Interviewer: A glutamate stands on one of the target's helices, a negative charge right beside a hydrophobic phenylalanine. The target is an IrrE N-terminal-like domain-containing protein from Fusobacteriales, and the binder is a nanobody, numbered sequentially along its chain rather than by an antibody scheme.

The target sequence: MNIKGRVRNLTKKWGTKNPYKLAKYLKIEILYMDLGKMKGIYKKTLTNKFIIINENLSEFCQMVVLAHELGHALLHHSKEIQTLKDYDLFPKYTNQMEMEANAFAAELLYDENTDDYEYKLDIDIIILEQLKKMKEL

The starting nanobody: QVQLVESGGGLVQPGGSLRLSCAASGRGFIFSAMNWVRQPPGKGLEWVSGIGADEVRTTYADSVEGRFTIIRDNDKKMVYLQMTSLKTEDTAVYYCARTERQGEIGDYEGQGTQVTVSS

Predicted structure:
């Protein structure tokens, strides 16, 4: 699957890479809840789509979770009821669907042409390095 | 590094309105919650309002809730503070600041913008 091409076409259509705006345009409701160890949930009912983000995560990690779940919504849609629960964003071993969602998030969020990722920000450096790695694939 | 430049301050009468702007540069802006803080004459810093990276989750100090509205536009890298029903106790230098590691409000690096509410 051409993830780079899909992200380029999406951002051209809506005029933004902002995942919060993209969710709104795609009529996907965002909810914040205490999910314990779970990072996020993508849930599709017959009539509605939801992304539930763990409220305890940093702003950065929440944005990464959102972009990952948007990847599911756009790349892995189903006509049936669907629930995807995500406990780890970049597990060592994972399936192709999760790799595609991670690659989608990386393509949407990571910009290697900036030095804005400083340690004082509430940024998970491990996640940032995983986004960089996924974008290079 | 994120750089923050405040503007839009001025002299207004009680009951008046004013809109402050904060222009950000750098990519780290979109990953952080953003805040307005103020320093009244002869006093320490006072937190005023905050907005999440989602541009939706807002918080306000009790003294300004219902009168001030924080607005954020990540695409333009702007934060605004729409102030209405201004009171003399709102007189201060206003700064924007990002939320940093461990939830602390970061150093404000701009000059701030002066708001003076006087009859």
């Amino acid at each position: 699957m051409n993830i780079k091409g899909r992200v380029r076409n999406l951002t051209k259509k809506w005029g933004t890479k902002n995942p919060y705006k993209l969710a709104k345009y795609l009529k996907i409701e965002i909810l914040y809840m205490d999910l314990g160890k779970m990072k996020g949930i993508y849930k599709k009912t017959l009539t509605n789509k939801f992304i539930i983000i763990n409220e305890n995560l940093s702003e950065f990690c929440q944005m990464v979770v959102l972009a990952h779940e948007l990847g599911h919504a756009l790349l892995h849609h189903s006509k049936e009821i669907q629930t995807l629960k995500d406990y780890d964003l970049f597990p060592k071993y994972t399936n192709q669907m999760e790799m595609e969602a991670n690659a989608f998030a990386a393509e949407l969020l990571y910009d290697e042409n900036t030095d804005d990722y400083e340690y004082k920000l509430d940024i998970d450096i491990i996640i940032l390095e995983q986004l960089k790695k996924m974008k290079e694939l | 590094q994120v750089q923050l430049v405040e503007s839009g301050g001025g002299l207004v009468q009680p009951g008046g309105s004013l809109r402050l702007s904060c222009a950000a540069s750098g990519r780290g802006f979109i990953f952080s919650a953003m805040n307005w803080v103020r320093q009244p004459p002869g006093k320490g810093l006072e937190w005023v309002s905050g907005i999440g990276a989602d541009e939706v989750r807002t918080t306000y100090a009790d003294s300004v809730e219902g009168r001030f509205t924080i607005i954020r536009d990540n695409d333009k890298k702007m934060v605004y503070l729409q102030m209405t029903s201004l009171k003399t106790e709102d007189t201060a230098v206003y700064y924007c600041a990002r939320t940093e590691r461990q939830g602390e409000i970061g150093d404000y690096e701009g000059q701030g913008t002066q708001v003076t509410v006087s009859s």

What kind of evidence do we have?

Designer: Every structure and outcome here is computed, and none comes from a binding measurement. Each round mutates the best design so far, the current lead. At first that is the starting nanobody, which the model cannot place on the target with confidence.

Interviewer: The first round is Ala53→Arg, in the nanobody's second binding loop, CDR2. How does it fare?

Designer: It comes out behind in the prediction. A small side chain becomes long and positively charged, but neither version has a reliable pose, so contacts cannot explain the loss.

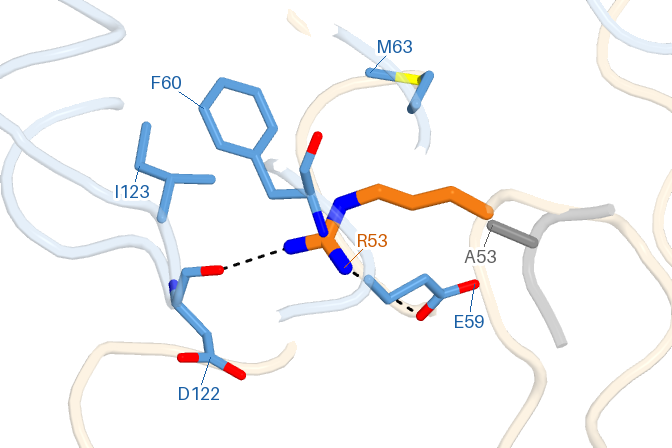
Ala53→Arg near target Glu59, Phe60 and Met63, with the old side chain in gray, the new one in orange and target residues in blue. Only one of the repeated predictions is pictured each time, with dashes for its possible hydrogen bonds; only those that persist from model to model count as bonds in the text.

Interviewer: What about Arg101→Phe, in the third loop, CDR3?

Designer: Predicted affinity falls. Trading a charge for an aromatic ring leaves the nanobody's placement uncertain, with no dependable contacts to compare.

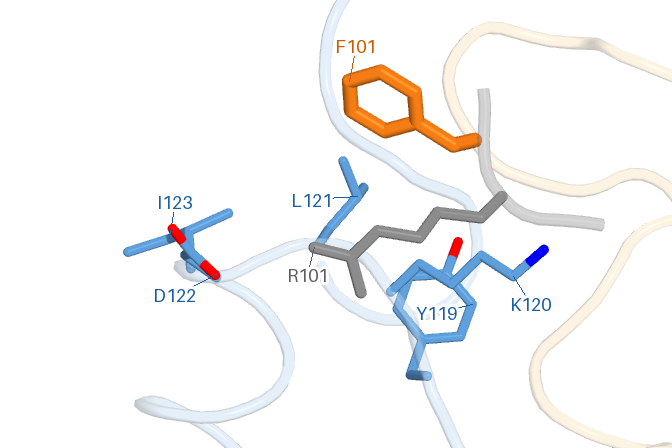
Arg101→Phe, with target residues Tyr119 through Ile123.

Interviewer: And Ser32→Leu/Arg57→Met, in CDR1 and CDR2?

Designer: The pair is less likely to bind, by the model. Both mutations replace polar side chains with hydrophobic ones. No convincing pose emerges, and their effects cannot be separated.

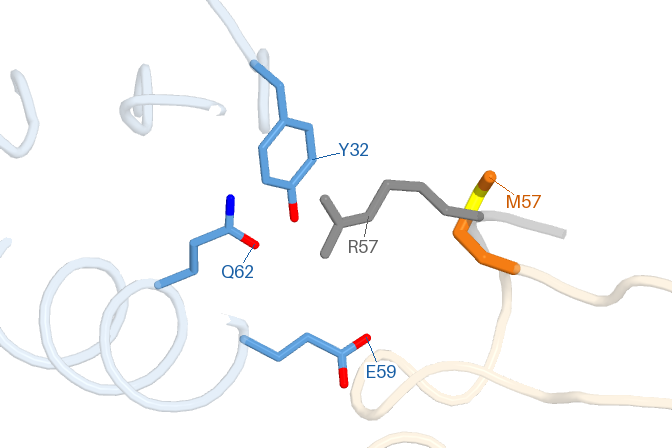
Arg57→Met, with target Tyr32, Glu59 and Gln62.

Interviewer: What does Arg57→Ile do alone?

Designer: It gives a predicted loss. Both designs lacking this arginine have now fallen behind, which suggests it is useful, though the placement is too uncertain to say how. The starting sequence is still the current lead.

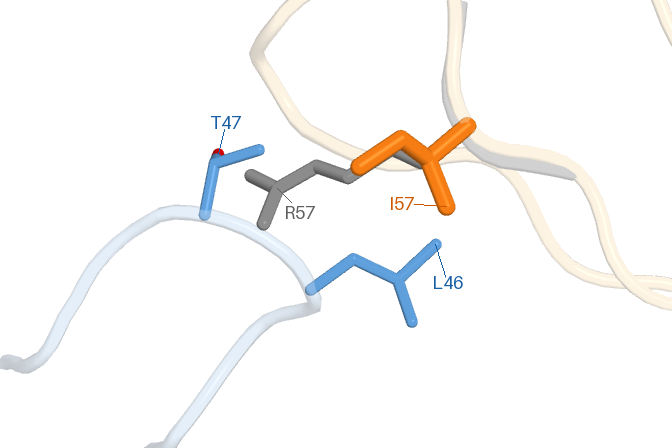
Arg57→Ile near target Leu46 and Thr47, with the old binder laid onto the new pose.

Interviewer: How about Ala33→Glu/Glu55→Trp?

Designer: That is expected to be a weaker binder. CDR1 gains an acid while CDR2 exchanges one for a bulky ring. The model again finds no trustworthy arrangement, so the cause stays open.

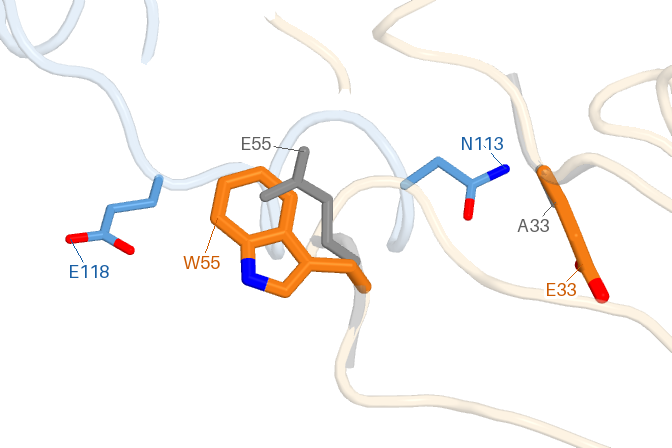
Ala33→Glu/Glu55→Trp near target Asn113 and Glu118, with the old binder laid onto the new pose.

Interviewer: What happens with Ile105→Pro, in CDR3?

Designer: It brings a large predicted gain and becomes the current lead. The nanobody now has a credible pose, yet Pro105 makes no consistent contact with the target. Proline's ring restricts the backbone, so my inference is that it favors a loop shape that lets other residues meet the target. A position can matter without being in the interface.

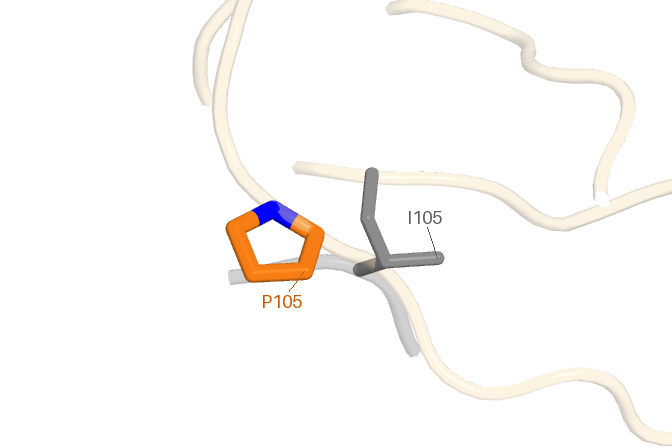
Ile105→Pro, with the old binder laid onto the new pose and no target residue close enough to draw.

Interviewer: On that background, how does Ile30→Tyr/Gln102→Met do?

Designer: Predicted affinity rises, and both mutations join Pro105 in the current lead. The contacts do not explain it. In CDR1, Ile30 rests against the target's Met63, whereas Tyr30 only grazes it. In CDR3, glutamine and methionine alike just brush the target's Glu59, the helix glutamate you mentioned. Since the mutations arrive together, neither can take the credit.

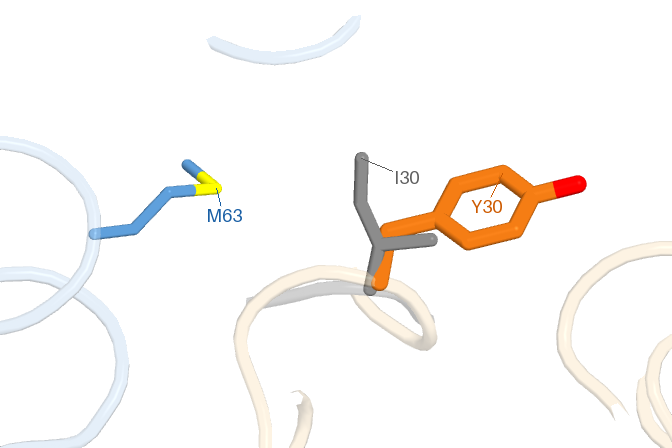
Ile30→Tyr beside target Met63.

Interviewer: Staying at that position, what about Tyr30→Asp?

Designer: It is much less likely to bind, by the model, and the pose becomes unreliable. Losing a light touch on the target's Met63 hardly accounts for that. Isoleucine and tyrosine both offer sizeable nonpolar surfaces, so perhaps the loop needs that bulk, or tolerates a charge poorly here.

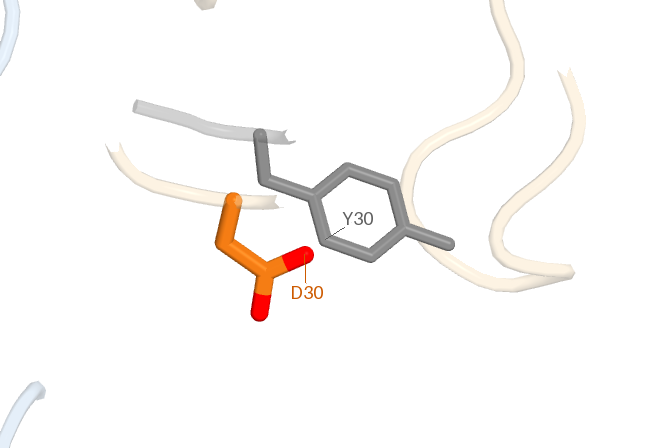
Tyr30→Asp, with no target residue near enough to show.

Interviewer: And Gly52→Lys, in CDR2?

Designer: That comes out far behind in the prediction. Glycine scarcely reaches the target's Glu59, while lysine lies against it and forms a salt bridge. But the pose shifts. The binder's Asp75 gains packing against target Lys21, while the backbone hydrogen bonds from binder Phe31 to target Phe60 and from binder Glu100 to target Glu59 disappear. So does the hydrogen bond from binder Arg98 to target Tyr117. Making room for lysine apparently costs more than the new charge pair returns.

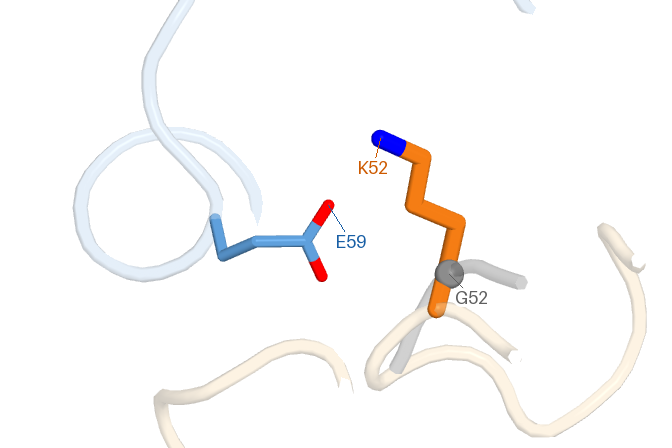
Gly52→Lys beside target Glu59.

Interviewer: What comes of Arg27→Asn, in CDR1?

Designer: Predicted affinity is about unchanged, and the current lead keeps arginine. Arg27 lies against the target's Asn113 and Asp116, with a hydrogen bond to the former and a salt bridge to the latter. Asparagine only skims those two and Tyr117, and the backbone bond from binder Phe31 to target Phe60 also goes. The contacts would suggest a loss, so these particular bonds may add little overall. Polar groups have to give up water to pair, which can cancel much of the benefit.

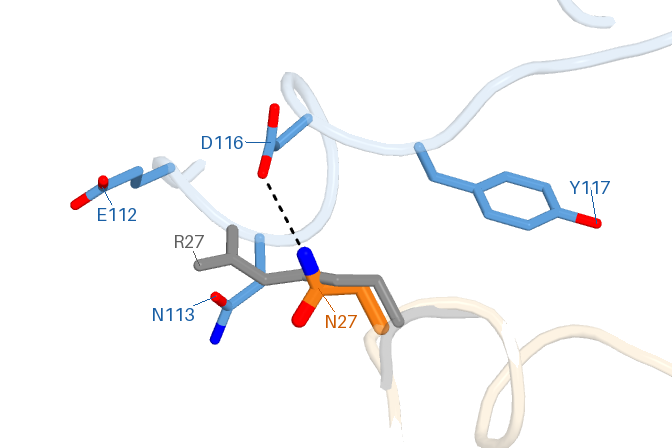
Arg27→Asn, with target Glu112, Asn113, Asp116 and Tyr117.

Interviewer: How does the model treat Arg57→Lys?

Designer: As a large predicted loss, with no dependable pose left. In the current lead, Arg57 leans on the target's Tyr32, forms a salt bridge with Glu59 and hydrogen-bonds to Gln62. Lysine keeps the charge, but it is shorter and lacks the flat guanidinium group that can donate hydrogen bonds in several directions. Together with the earlier replacements, this suggests that the position needs arginine's shape as well as its charge.

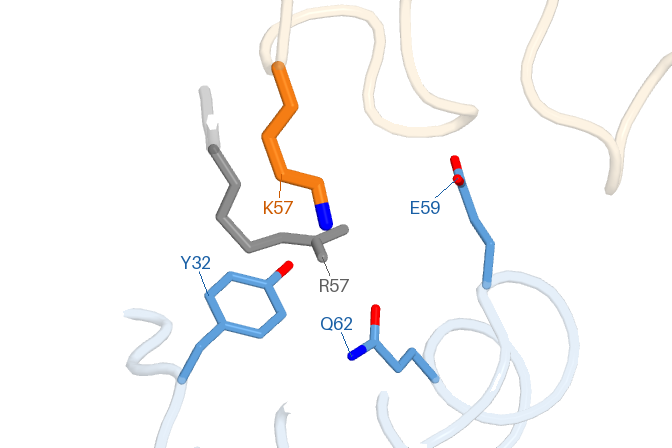
Arg57→Lys, with target Tyr32, Glu59 and Gln62.

Interviewer: In the same loop, what about Asp54→Tyr?

Designer: Predicted affinity falls sharply. Asp54 sits against the target's Tyr20 and hydrogen-bonds to its Tyr32, and with tyrosine in its place the model no longer settles on a pose. A short carboxylate is a good acceptor for a tyrosine hydroxyl, and a large ring probably cannot reproduce that geometry.

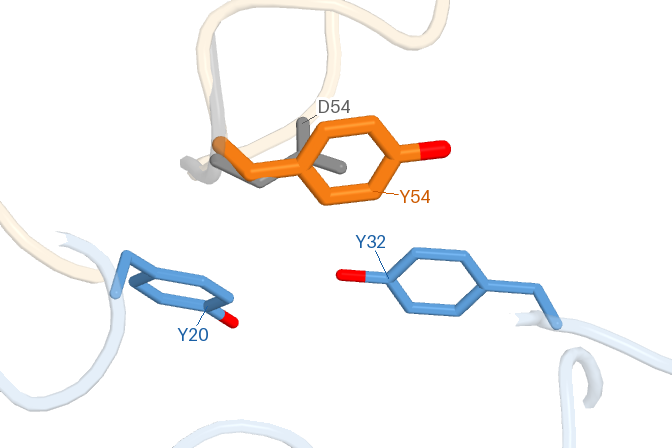
Asp54→Tyr near target Tyr20 and Tyr32, with the variant laid onto the earlier design's pose.

Interviewer: And Tyr30→Gly/Gly103→Arg?

Designer: This one is expected to be a much weaker binder, and its placement is uncertain. Beforehand, Tyr30 only brushes the target's Met63, and Gly103 in CDR3 has no stable partner. Adding a glycine to one loop and removing one from another could alter both shapes. The result fits a need for bulk at position 30, but either mutation could be responsible.

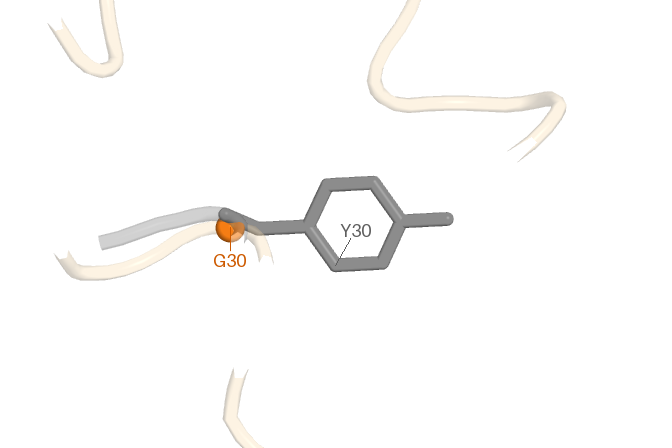
Tyr30→Gly, with no target residue within drawing distance.

Interviewer: Where does Ala33→Pro/Glu100→Tyr land?

Designer: Far behind the current lead in the prediction, without a reliable pose. Both original residues meet the target's Glu59: Ala33 nestles against it, and Glu100 makes a backbone-to-backbone hydrogen bond with it while resting on target Lys120 and Leu121. Proline might distort CDR1, or tyrosine might crowd CDR3 out of position. This round cannot distinguish the two.

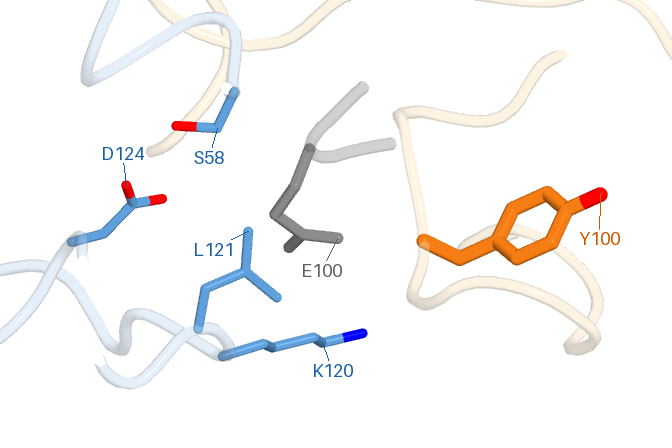
Glu100→Tyr near target Ser58, Lys120, Leu121 and Asp124, with the variant laid onto the earlier design's pose.

Interviewer: What about Arg27→Tyr/Ala33→Leu, both in CDR1?

Designer: That is a predicted loss. Tyr27 lies against the target's Asn113 and Thr114 without arginine's hydrogen bond or salt bridge, and Leu33, despite its size, makes less contact with target Glu59 than alanine does. Elsewhere, binder Ala53 gains packing against target Tyr20 and Glu59, as does binder Arg101 against target Leu121. The binder's Phe31, however, loses its backbone bond to Phe60 and its contact with Thr114. Since position 27 tolerates asparagine, I suspect the leucine, though nothing isolates it.

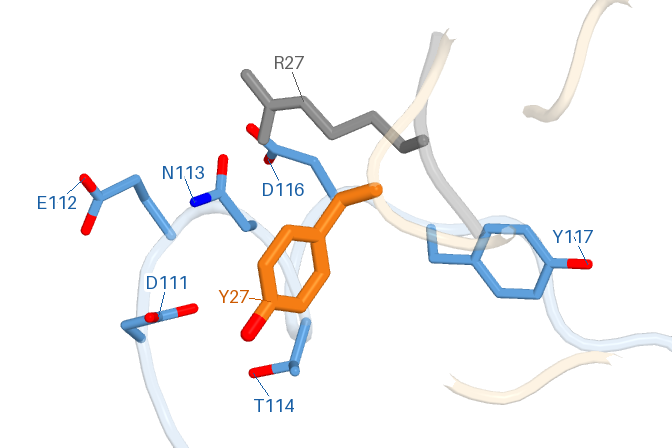
Arg27→Tyr, with target residues including Asn113, Thr114 and Asp116.

Interviewer: How does Ser32→Val compare?

Designer: It comes out roughly level in the prediction, so serine stays. Either side chain makes only glancing contact with the target's Glu59 and Tyr117, which suggests that the serine hydroxyl contributes little here.

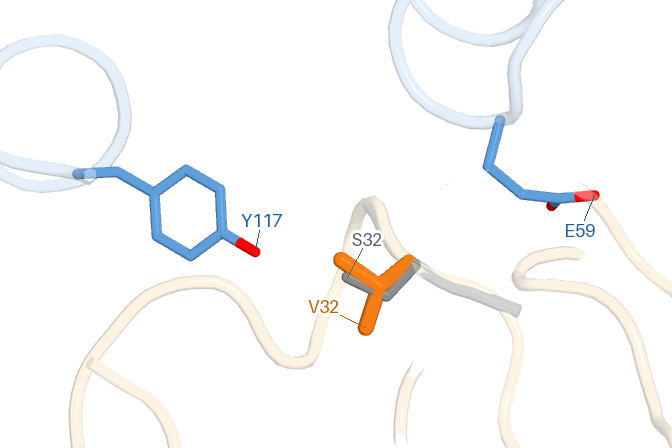
Ser32→Val, with target Glu59 and Tyr117.

Interviewer: And Met102→Arg/Gly103→Arg, in CDR3?

Designer: The model makes it far less likely to bind. Arg102 forms a salt bridge with the target's Glu59, which methionine only grazes, and position 103 has no lasting contact either way. Those contacts do not explain the drop. Two new positive charges beside the binder's Arg101, or the loss of a flexible glycine, might disturb the loop. As with Lys52, a new salt bridge to Glu59 is no guarantee of a predicted gain.

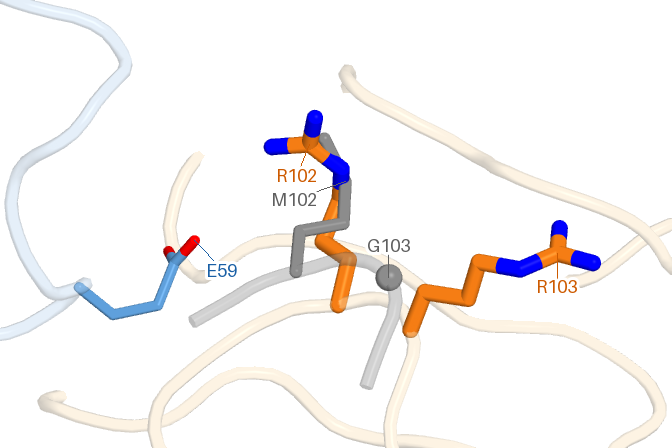
Met102→Arg/Gly103→Arg, with target Glu59.

Interviewer: What does Asp54→Ile do?

Designer: Predicted affinity drops steeply, and the pose becomes doubtful. Isoleucine might offer packing to the target's Tyr20, but its side chain cannot replace aspartate's hydrogen bond to target Tyr32. With both an aromatic and an aliphatic replacement faring badly, I infer that this position prefers a small polar acceptor.

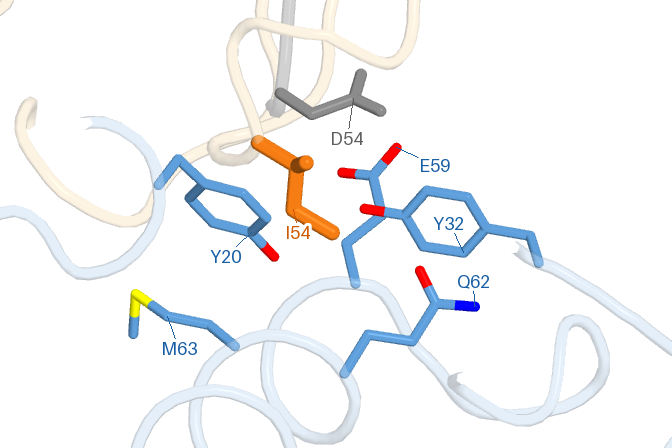
Asp54→Ile, with target Tyr20, Tyr32, Glu59, Gln62 and Met63.

Interviewer: Which design is best overall?

Designer: The one carrying Ile30→Tyr/Gln102→Met/Ile105→Pro. It is expected to be a much stronger binder than the starting nanobody, although its modelled interface is only moderately confident.

Its sequence: QVQLVESGGGLVQPGGSLRLSCAASGRGFYFSAMNWVRQPPGKGLEWVSGIGADEVRTTYADSVEGRFTIIRDNDKKMVYLQMTSLKTEDTAVYYCARTERMGEPGDYEGQGTQVTVSS

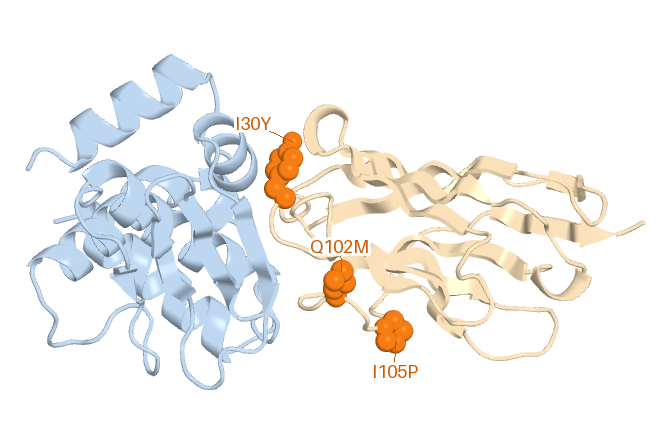
The whole final complex, with the target in pale blue, the binder in pale orange and the side chains of Ile30→Tyr/Gln102→Met/Ile105→Pro as orange spheres.

Interviewer: So what does this target want from a binder?

Designer: The predictions favor a close fit around the target's Glu59. The binder surrounds it with packing from Ala33, hydrogen bonds from the backbones of Ala53 and Glu100, and a salt bridge from Arg57. The best-supported side-chain preferences at the interface are arginine at 57, aspartate at 54 facing the target's Tyr20 and Tyr32, and little bulk at 52.

Next to that, the binder's aromatic Phe31 sits among the target's Phe60, Met63, Thr114, Tyr117 and Tyr119. The binder's Gln1 and Arg98 also meet Tyr117, and its acidic Asp75 and Asp107 pair with target Lys21 and Lys120, respectively. No round mutates these binder residues, so their roles rest on the modelled structure alone.

Away from the main contacts, the predictions favor proline at 105 and a large uncharged residue at 30, possibly for loop shape, and they tolerate asparagine at 27 and valine at 32. They disfavor replacing Arg57 even with lysine, putting hydrophobic bulk at 54 and, on the weaker evidence of paired mutations, enlarging Ala33. Nor do they reward crowding more positive charge around Glu59, even where it makes a new salt bridge.